# Side-chain swaps in a minibinder against a SPOR domain-containing protein

The starting design was a 91-residue minibinder that laid its β-sheet and first helix against a SPOR domain-containing protein from Bacteroidota. All structures were generated by a model, and the effects on binding were predicted from them rather than measured.

Target sequence: MLLDAMATGALEGELAYKAKLDSLVAKFPTTPEGQRAAEITDFLRKEKPEIRIAEDTRIAEEIYIADTLQPHYVIIIASNPNANMNQMVFDIINHNLDQYPDRSYRTEGAAIDAGYLLITVGPFEKTADAVAWYRSFNPEQVVREAATAGLTVYLISRDNLQQFREDKNTDRYAIFHSKAYPNLR

Starting design: MFVYMFIVEELPDGSFFVQIVGVDPSDEEKLREKLERLRKQGKNYFYLSIPASRENAEKAAEKVKRFFEQGGSEDSEEVKEAIAEIRESAR

Predicted complex (target, then binder):
Amino acid sequence: MLLDAMATGALEGELAYKAKLDSLVAKFPTTPEGQRAAEITDFLRKEKPEIRIAEDTRIAEEIYIADTLQPHYVIIIASNPNANMNQMVFDIINHNLDQYPDRSYRTEGAAIDAGYLLITVGPFEKTADAVAWYRSFNPEQVVREAATAGLTVYLISRDNLQQFREDKNTDRYAIFHSKAYPNLR
Amino acid sequence: MFVYMFIVEELPDGSFFVQIVGVDPSDEEKLREKLERLRKQGKNYFYLSIPASRENAEKAAEKVKRFFEQGGSEDSEEVKEAIAEIRESAR
Repeated sequence: MLLDAMATGALEGELAYKAKLDSLVAKFPTTPEGQRAAEITDFLRKEKPEIRIAEDTRIAEEIYIADTLQPHYVIIIASNPNANMNQMVFDIINHNLDQYPDRSYRTEGAAIDAGYLLITVGPFEKTADAVAWYRSFNPEQVVREAATAGLTVYLISRDNLQQFREDKNTDRYAIFHSKAYPNLR
Repeated sequence: MFVYMFIVEELPDGSFFVQIVGVDPSDEEKLREKLERLRKQGKNYFYLSIPASRENAEKAAEKVKRFFEQGGSEDSEEVKEAIAEIRESAR
């Protein structure tokens, strides 16, 4: 009991300590104190996976909202920023013209300054349509050089897509996605 | 010879759906042939290709989108003027 409470308090204390350091960095980024705080907070996050995961889980819960009623998109993230984005967008447009000739899903791509490519498909007015598209989409069959591009596919609501464009952290969205859409497998 | 292809579809409610894609000549030919086939099947598609920088193509796409959303037809004088302006500004 006491040992478990002490261990839990230690992690929560480190998270609170890091939050104070992060606040110091945000308020005084160019001062010696702010620069030292940045070094410590980077070290804590880099060297302690449990802090990184706990922090990212908390942030994801704060910034992303589960809402199955608004329009959705499918996002396709290419971890290789040197992949041929125009060719991938073309392949997906071609796929949609072949498989969904009576639907109008917009395919757009952008390079993200965090070091990946983001392709969006949608909007899907109904979440069920986005789920159907997601389940039927096989990147290896549709996209040339899909394996080299390093593709990961997610569902996302319109509001969360806007939030994701600001956050840009794919690991945080992956945490949210796994909880918000548990039956997609 | 990298170009930006604009794909415009008129939806049943009379609105327009516009997307752009940067293509090489092989992909452009394939997409053009597919769109022409769909048009012969009764789908309301048209397209254009312009040589442009990525920045100018994105600006041009926004003009095409707004003009079709306002005008509603590929045959309208407003759309023809918009296309001419886009070609002029795409250099």

The site comprised a target helix spanning N86 to D98, the following loop, and a strand beginning at R106. On the binder's second strand, V21 rested against target V89, F90 and I93, while F17 lay along target S104, Y105 and R106. Between them, binder Q19 touched target I93 and R106 and hydrogen-bonded to the backbone of T107. From the binder's first helix, L31 met target F90, and K34 engaged target N94, L97 and D98.

Each variant was made from, and compared with, the best design so far, called the parent sequence.

## 1. E9Q

The swap E9Q was predicted to be advantageous. On the binder's first strand, glutamine kept the hydrogen bond that glutamate had made to target S104, so that bond did not require a charge. Elsewhere, binder L35 gained contact with target L97, and binder Y45 bonded to the backbone of target P101. The benefit may have come from this closer seating. Q9 was carried forward.

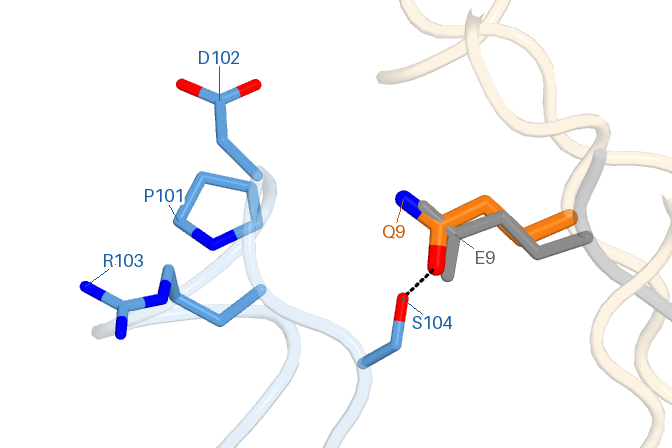
E9Q beside target P101 to S104, with the old side chain in gray, the new one in orange and target residues in blue. Throughout, dashed lines are the polar contacts of just the one model drawn; a bond that most other predictions lack is treated as absent in the text.

## 2. Q19R and K34N

Together, Q19R and K34N were computed to be highly unfavorable. In the parent sequence, Q19 linked the target's helix and strand, while K34 hydrogen-bonded to target N94 and formed a salt bridge with D98. The variant could not be placed reliably, leaving its contacts unknown. Arginine may have fitted poorly, and the short, neutral asparagine could not have supplied the salt bridge.

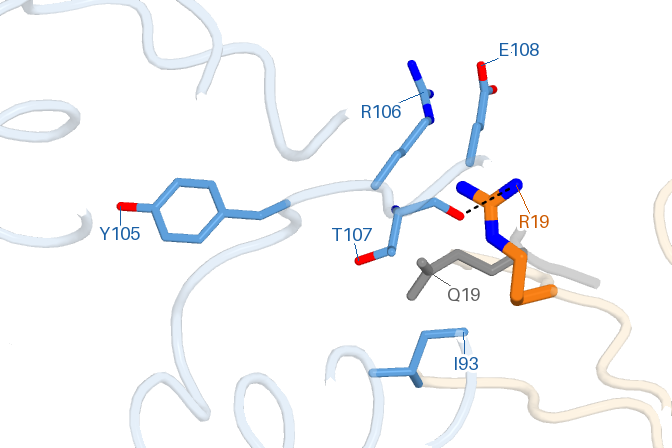
Q19R with target I93 and Y105 to E108.

## 3. I7R and F17M

The variant carrying I7R and F17M was far less likely to bind, by the model. Binder I7 had only grazed target I93, F17 had covered target S104 to R106, and no dependable arrangement emerged after the swaps. Placing a charge beside a hydrophobic residue was a plausible cost, although this pair alone could not assign the blame.

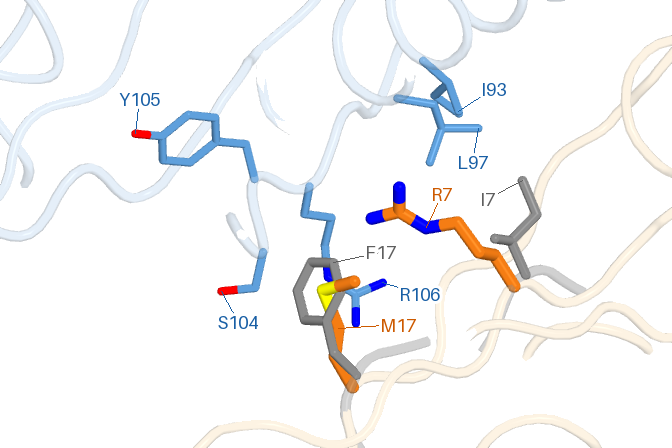
I7R and F17M near target I93, L97 and S104 to R106.

## 4. D27N and K30I

With D27N and K30I in its first helix, the binder outperformed the parent sequence in silico. N27 gave up the aspartate's salt bridge to target R144, but stayed against target F90 and gained a hydrogen bond to Q87. At binder position 30, a lysine close to the like-charged target R144 became an isoleucine resting on F90. Relief of repulsion and added cover for the aromatic ring could both have helped.

Farther away, binder R54 bonded to the backbone of target G109, while binder V23 loosened from target F90 and binder K65 lost a salt bridge to target E108. Both swaps joined the parent sequence.

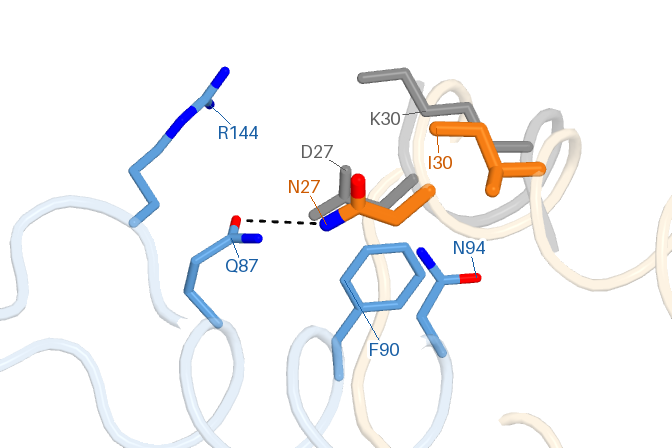
D27N and K30I among target Q87, F90, N94 and R144.

## 5. Q19L and K34Q

Combining Q19L with K34Q was predicted to be severely damaging. The model found no trustworthy placement, so any explanation rested on chemistry. Leucine's side chain could not reproduce the hydrogen bond from binder Q19 to the target T107 backbone, and glutamine lacked the charge that paired binder K34 with target D98. Either loss might have been responsible.

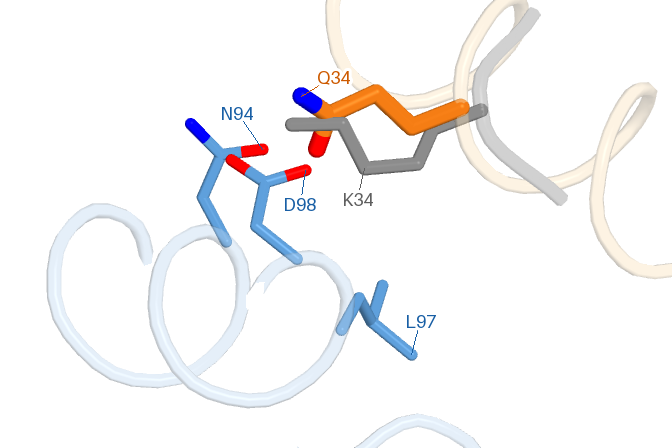
K34Q with target N94, L97 and D98, the variant laid onto the earlier design's pose.

## 6. N27I and R54Y

The pair N27I and R54Y underperformed by a wide margin in silico. Binder I27 still touched target F90 but could not make the amide's hydrogen bond to Q87. On the binder's second helix, Y54 made no lasting contact where arginine had bonded to the target G109 backbone. Binder F2 also left target N86. The lost hydrogen bonds probably outweighed a new contact between binder Q9 and target S104.

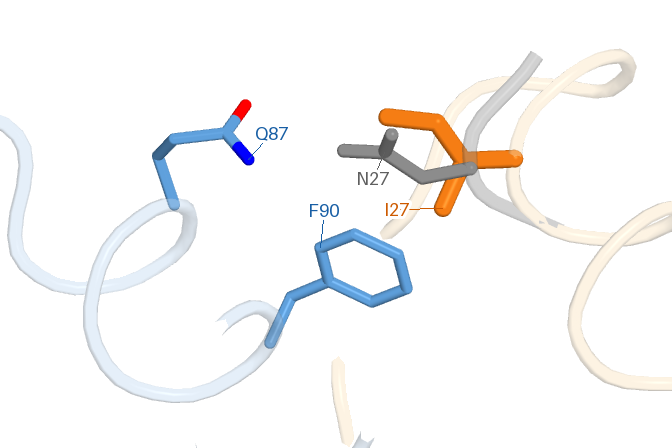
N27I next to target Q87 and F90.

## 7. K34H and L35F

A strongly deleterious effect was predicted for K34H with L35F. The long, flexible lysine had reached target N94, L97 and D98, whereas histidine met only D98, bonding to its backbone without a salt bridge. Binder F35 touched target L97, as leucine had. On the sheet, binder Q19 lost its packing against target R106, and binder V21 against target I93, suggesting that the bulkier pair had disturbed the wider fit.

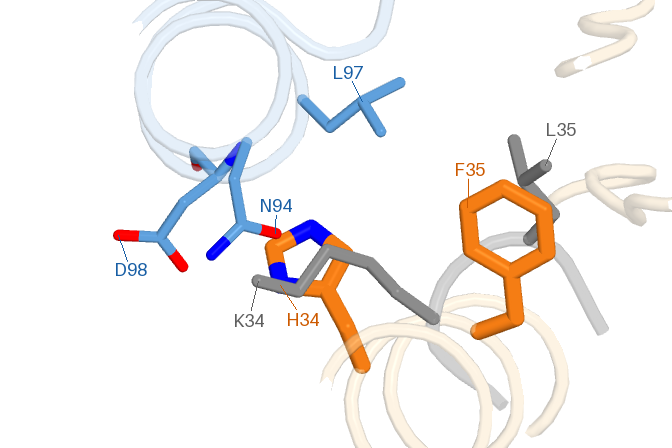
K34H and L35F facing target N94, L97 and D98.

## 8. F17Y and N27G

F17Y and N27G were jointly computed to be very unfavorable. Binder Y17 kept the contacts with target S104 to R106 and added P123. Glycine at binder position 27, however, lost the hydrogen bond to target Q87 and scarcely reached F90. Binder K34 and L38 also came away from target L97. Since glycine tends to destabilize helices, a less well seated first helix was a reasonable, though unproven, explanation.

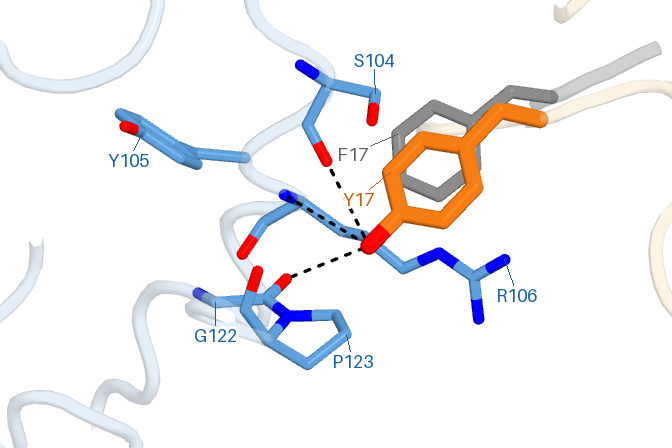
F17Y with target S104 to R106, G122 and P123.

## 9. F17S

On its own, F17S was predicted to be neutral. Serine merely brushed target R106, where the ring had spanned S104 to R106, and the backbone hydrogen bond from binder V18 to target R106 disappeared. Binder Q9 gained packing against target S104, perhaps in compensation. The aromatic ring thus appeared dispensable despite its broad contact. The parent sequence was retained.

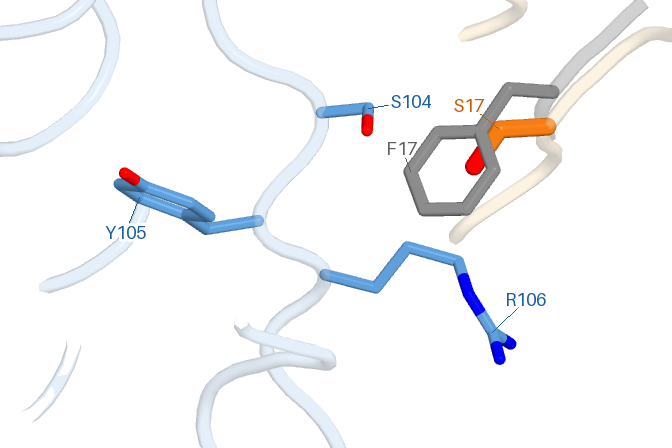
F17S alongside target S104, Y105 and R106.

## 10. Q9E and Q19K

Introducing Q9E and Q19K left the design much less likely to bind, by the model. The glutamines had hydrogen-bonded to target S104 and T107, respectively, and no credible complex was obtained without them. Because the starting design had docked with E9, suspicion fell mainly on K19, which would have brought a charge close to target I93 and the positive R106.

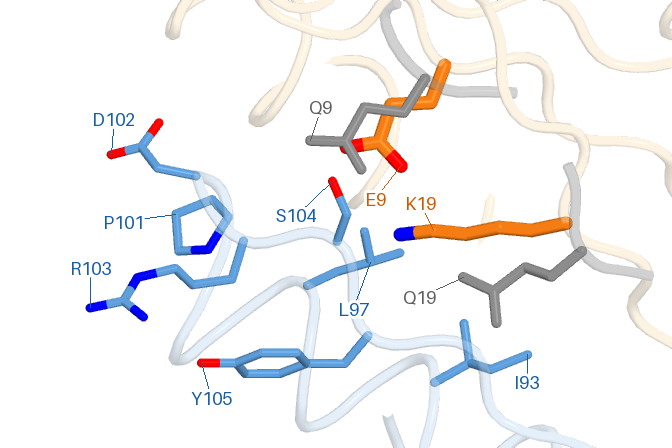
Q9E and Q19K with target I93, L97 and P101 to Y105, the variant laid onto the earlier design's pose.

## 11. V21F and I30L

In silico, V21F with I30L underperformed heavily. The compact binder V21 had nestled among target V89, F90 and I93, but phenylalanine reached only I93. Binder L30 did not maintain the isoleucine's contact with target F90, and binder R54 lost its bond to target G109. Both swaps preserved hydrophobicity, so the result suggested that this patch was sensitive to side-chain shape.

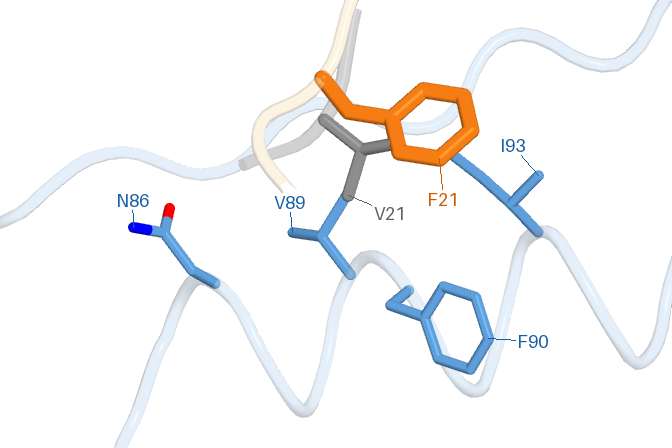
V21F against target N86, V89, F90 and I93.

## 12. Q9Y and Q19D

Q9Y together with Q19D was predicted to be highly damaging. Binder Y9 leaned on target S104 without the former hydrogen bond. Binder D19, shorter than glutamine, only skimmed target I93 and Y105 to T107, and no longer bonded to the T107 backbone. Its limited reach and lack of a side-chain hydrogen-bond donor may have contributed, although the tyrosine's share could not be separated.

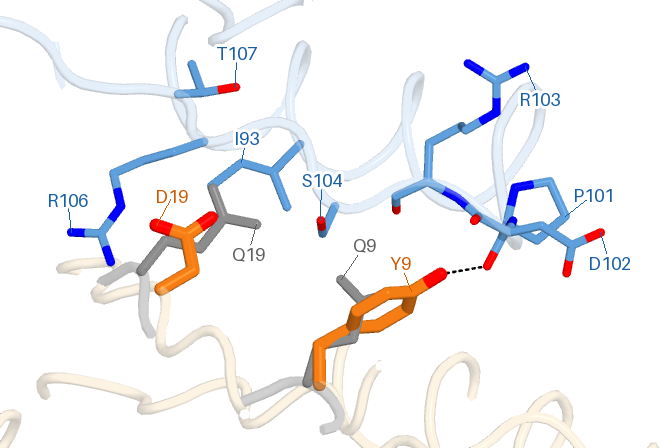
Q9Y and Q19D with target I93, P101 to S104, R106 and T107.

## 13. V23I

The single swap V23I was computed to be unfavorable. In this binder loop, valine had hardly reached target F90, whereas the larger isoleucine packed against it. The contacts did not explain the decline, but they showed that more packing need not improve a prediction.

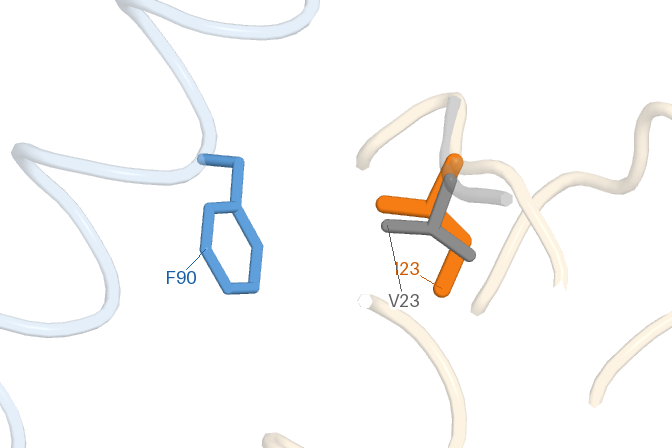
V23I beside target F90.

## 14. V3T and F67L

V3T and F67L were predicted to be tolerated, with essentially no change. Neither position, on the binder's first strand and second helix respectively, made persistent contact with the target before or after, which was consistent with the outcome. The swaps were not carried forward.

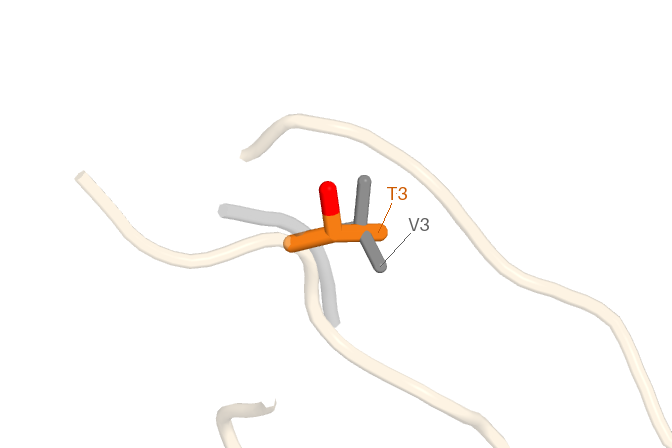
V3T, with no target residue close enough to be drawn.

## 15. I30Y

The model rated I30Y about as likely to bind as the parent sequence. Tyrosine kept the contact with target F90 and extended to N94. Binder I7 and V23 settled onto target I93 and F90, respectively, while binder K34 lost its packing against target D98. Position 30 apparently had room for a ring without profiting from it, and I30 remained.

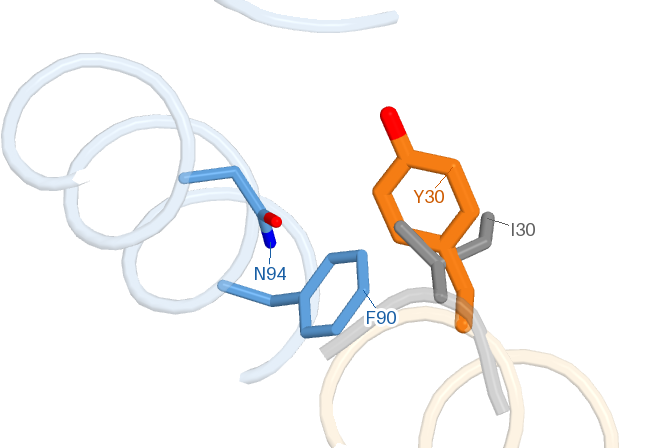
I30Y near target F90 and N94.

## 16. F17M and I20Y

The second-strand swaps F17M and I20Y were predicted to be beneficial. The flexible M17 retained contact with target S104 and R106 but released Y105. Binder Y20 lightly touched target V89 and R106, where isoleucine had grazed I93. Binder Q9 now packed against target S104 and bonded to the R103 backbone, and binder K43 met target P101, although binder F2 left target N86.

A closer fit along the target loop may have produced the gain, which could not be credited to either swap alone. The presence of M17 here also pointed to I7R as the likelier problem in variant 3. Both swaps were kept.

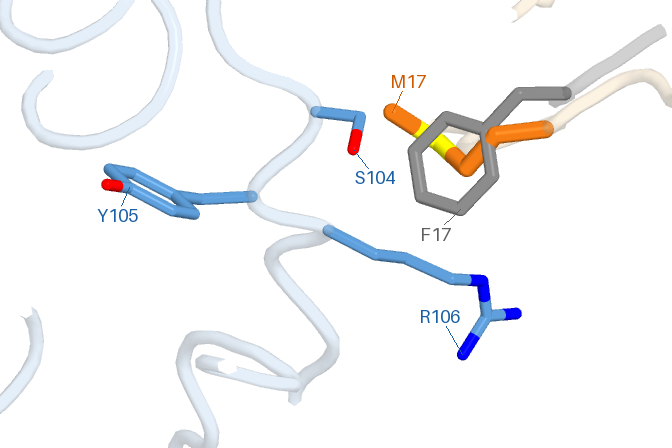
F17M alongside target S104, Y105 and R106.

## The final design and what the predictions favored

Variant 16 was the best design overall, carrying E9Q, F17M, I20Y, D27N and K30I. By the model, it was far more likely to bind than the starting design, and its interface was predicted with confidence.

Final design: MFVYMFIVQELPDGSFMVQYVGVDPSNEEILREKLERLRKQGKNYFYLSIPASRENAEKAAEKVKRFFEQGGSEDSEEVKEAIAEIRESAR

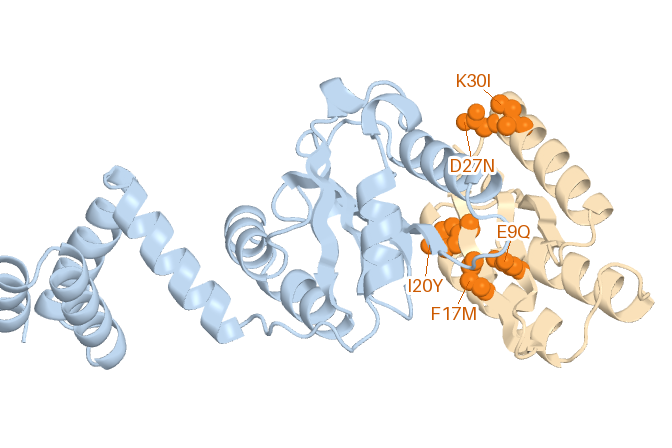
The whole final complex, with the target in pale blue, the binder in pale orange and side chains that differ from the start as orange spheres.

The predictions favored closely fitted hydrophobic cover for target V89, F90 and I93. A compact valine at binder position 21 supplied it, supported by L31 and by isoleucine or tyrosine at position 30. Farther along the helix, binder L35 and Y45 covered target L97.

Around this patch, they favored neutral amides at binder positions 9, 19 and 27, hydrogen-bonding to the target loop, the T107 backbone and Q87, respectively. Binder K34 and K43 paired with target D98 and D102. Every variant that replaced Q19 or K34 was computed to be much worse, although each also carried another swap. Binder position 17 was more permissive, accepting serine or, alongside Y20, methionine.

The predictions argued against enlarging binder V23 to isoleucine. On the less direct evidence of paired swaps, they also discouraged a charge at binder position 7 or 19, an aromatic ring at 21, loss of the amide at 27, and a shorter, uncharged side chain at 34.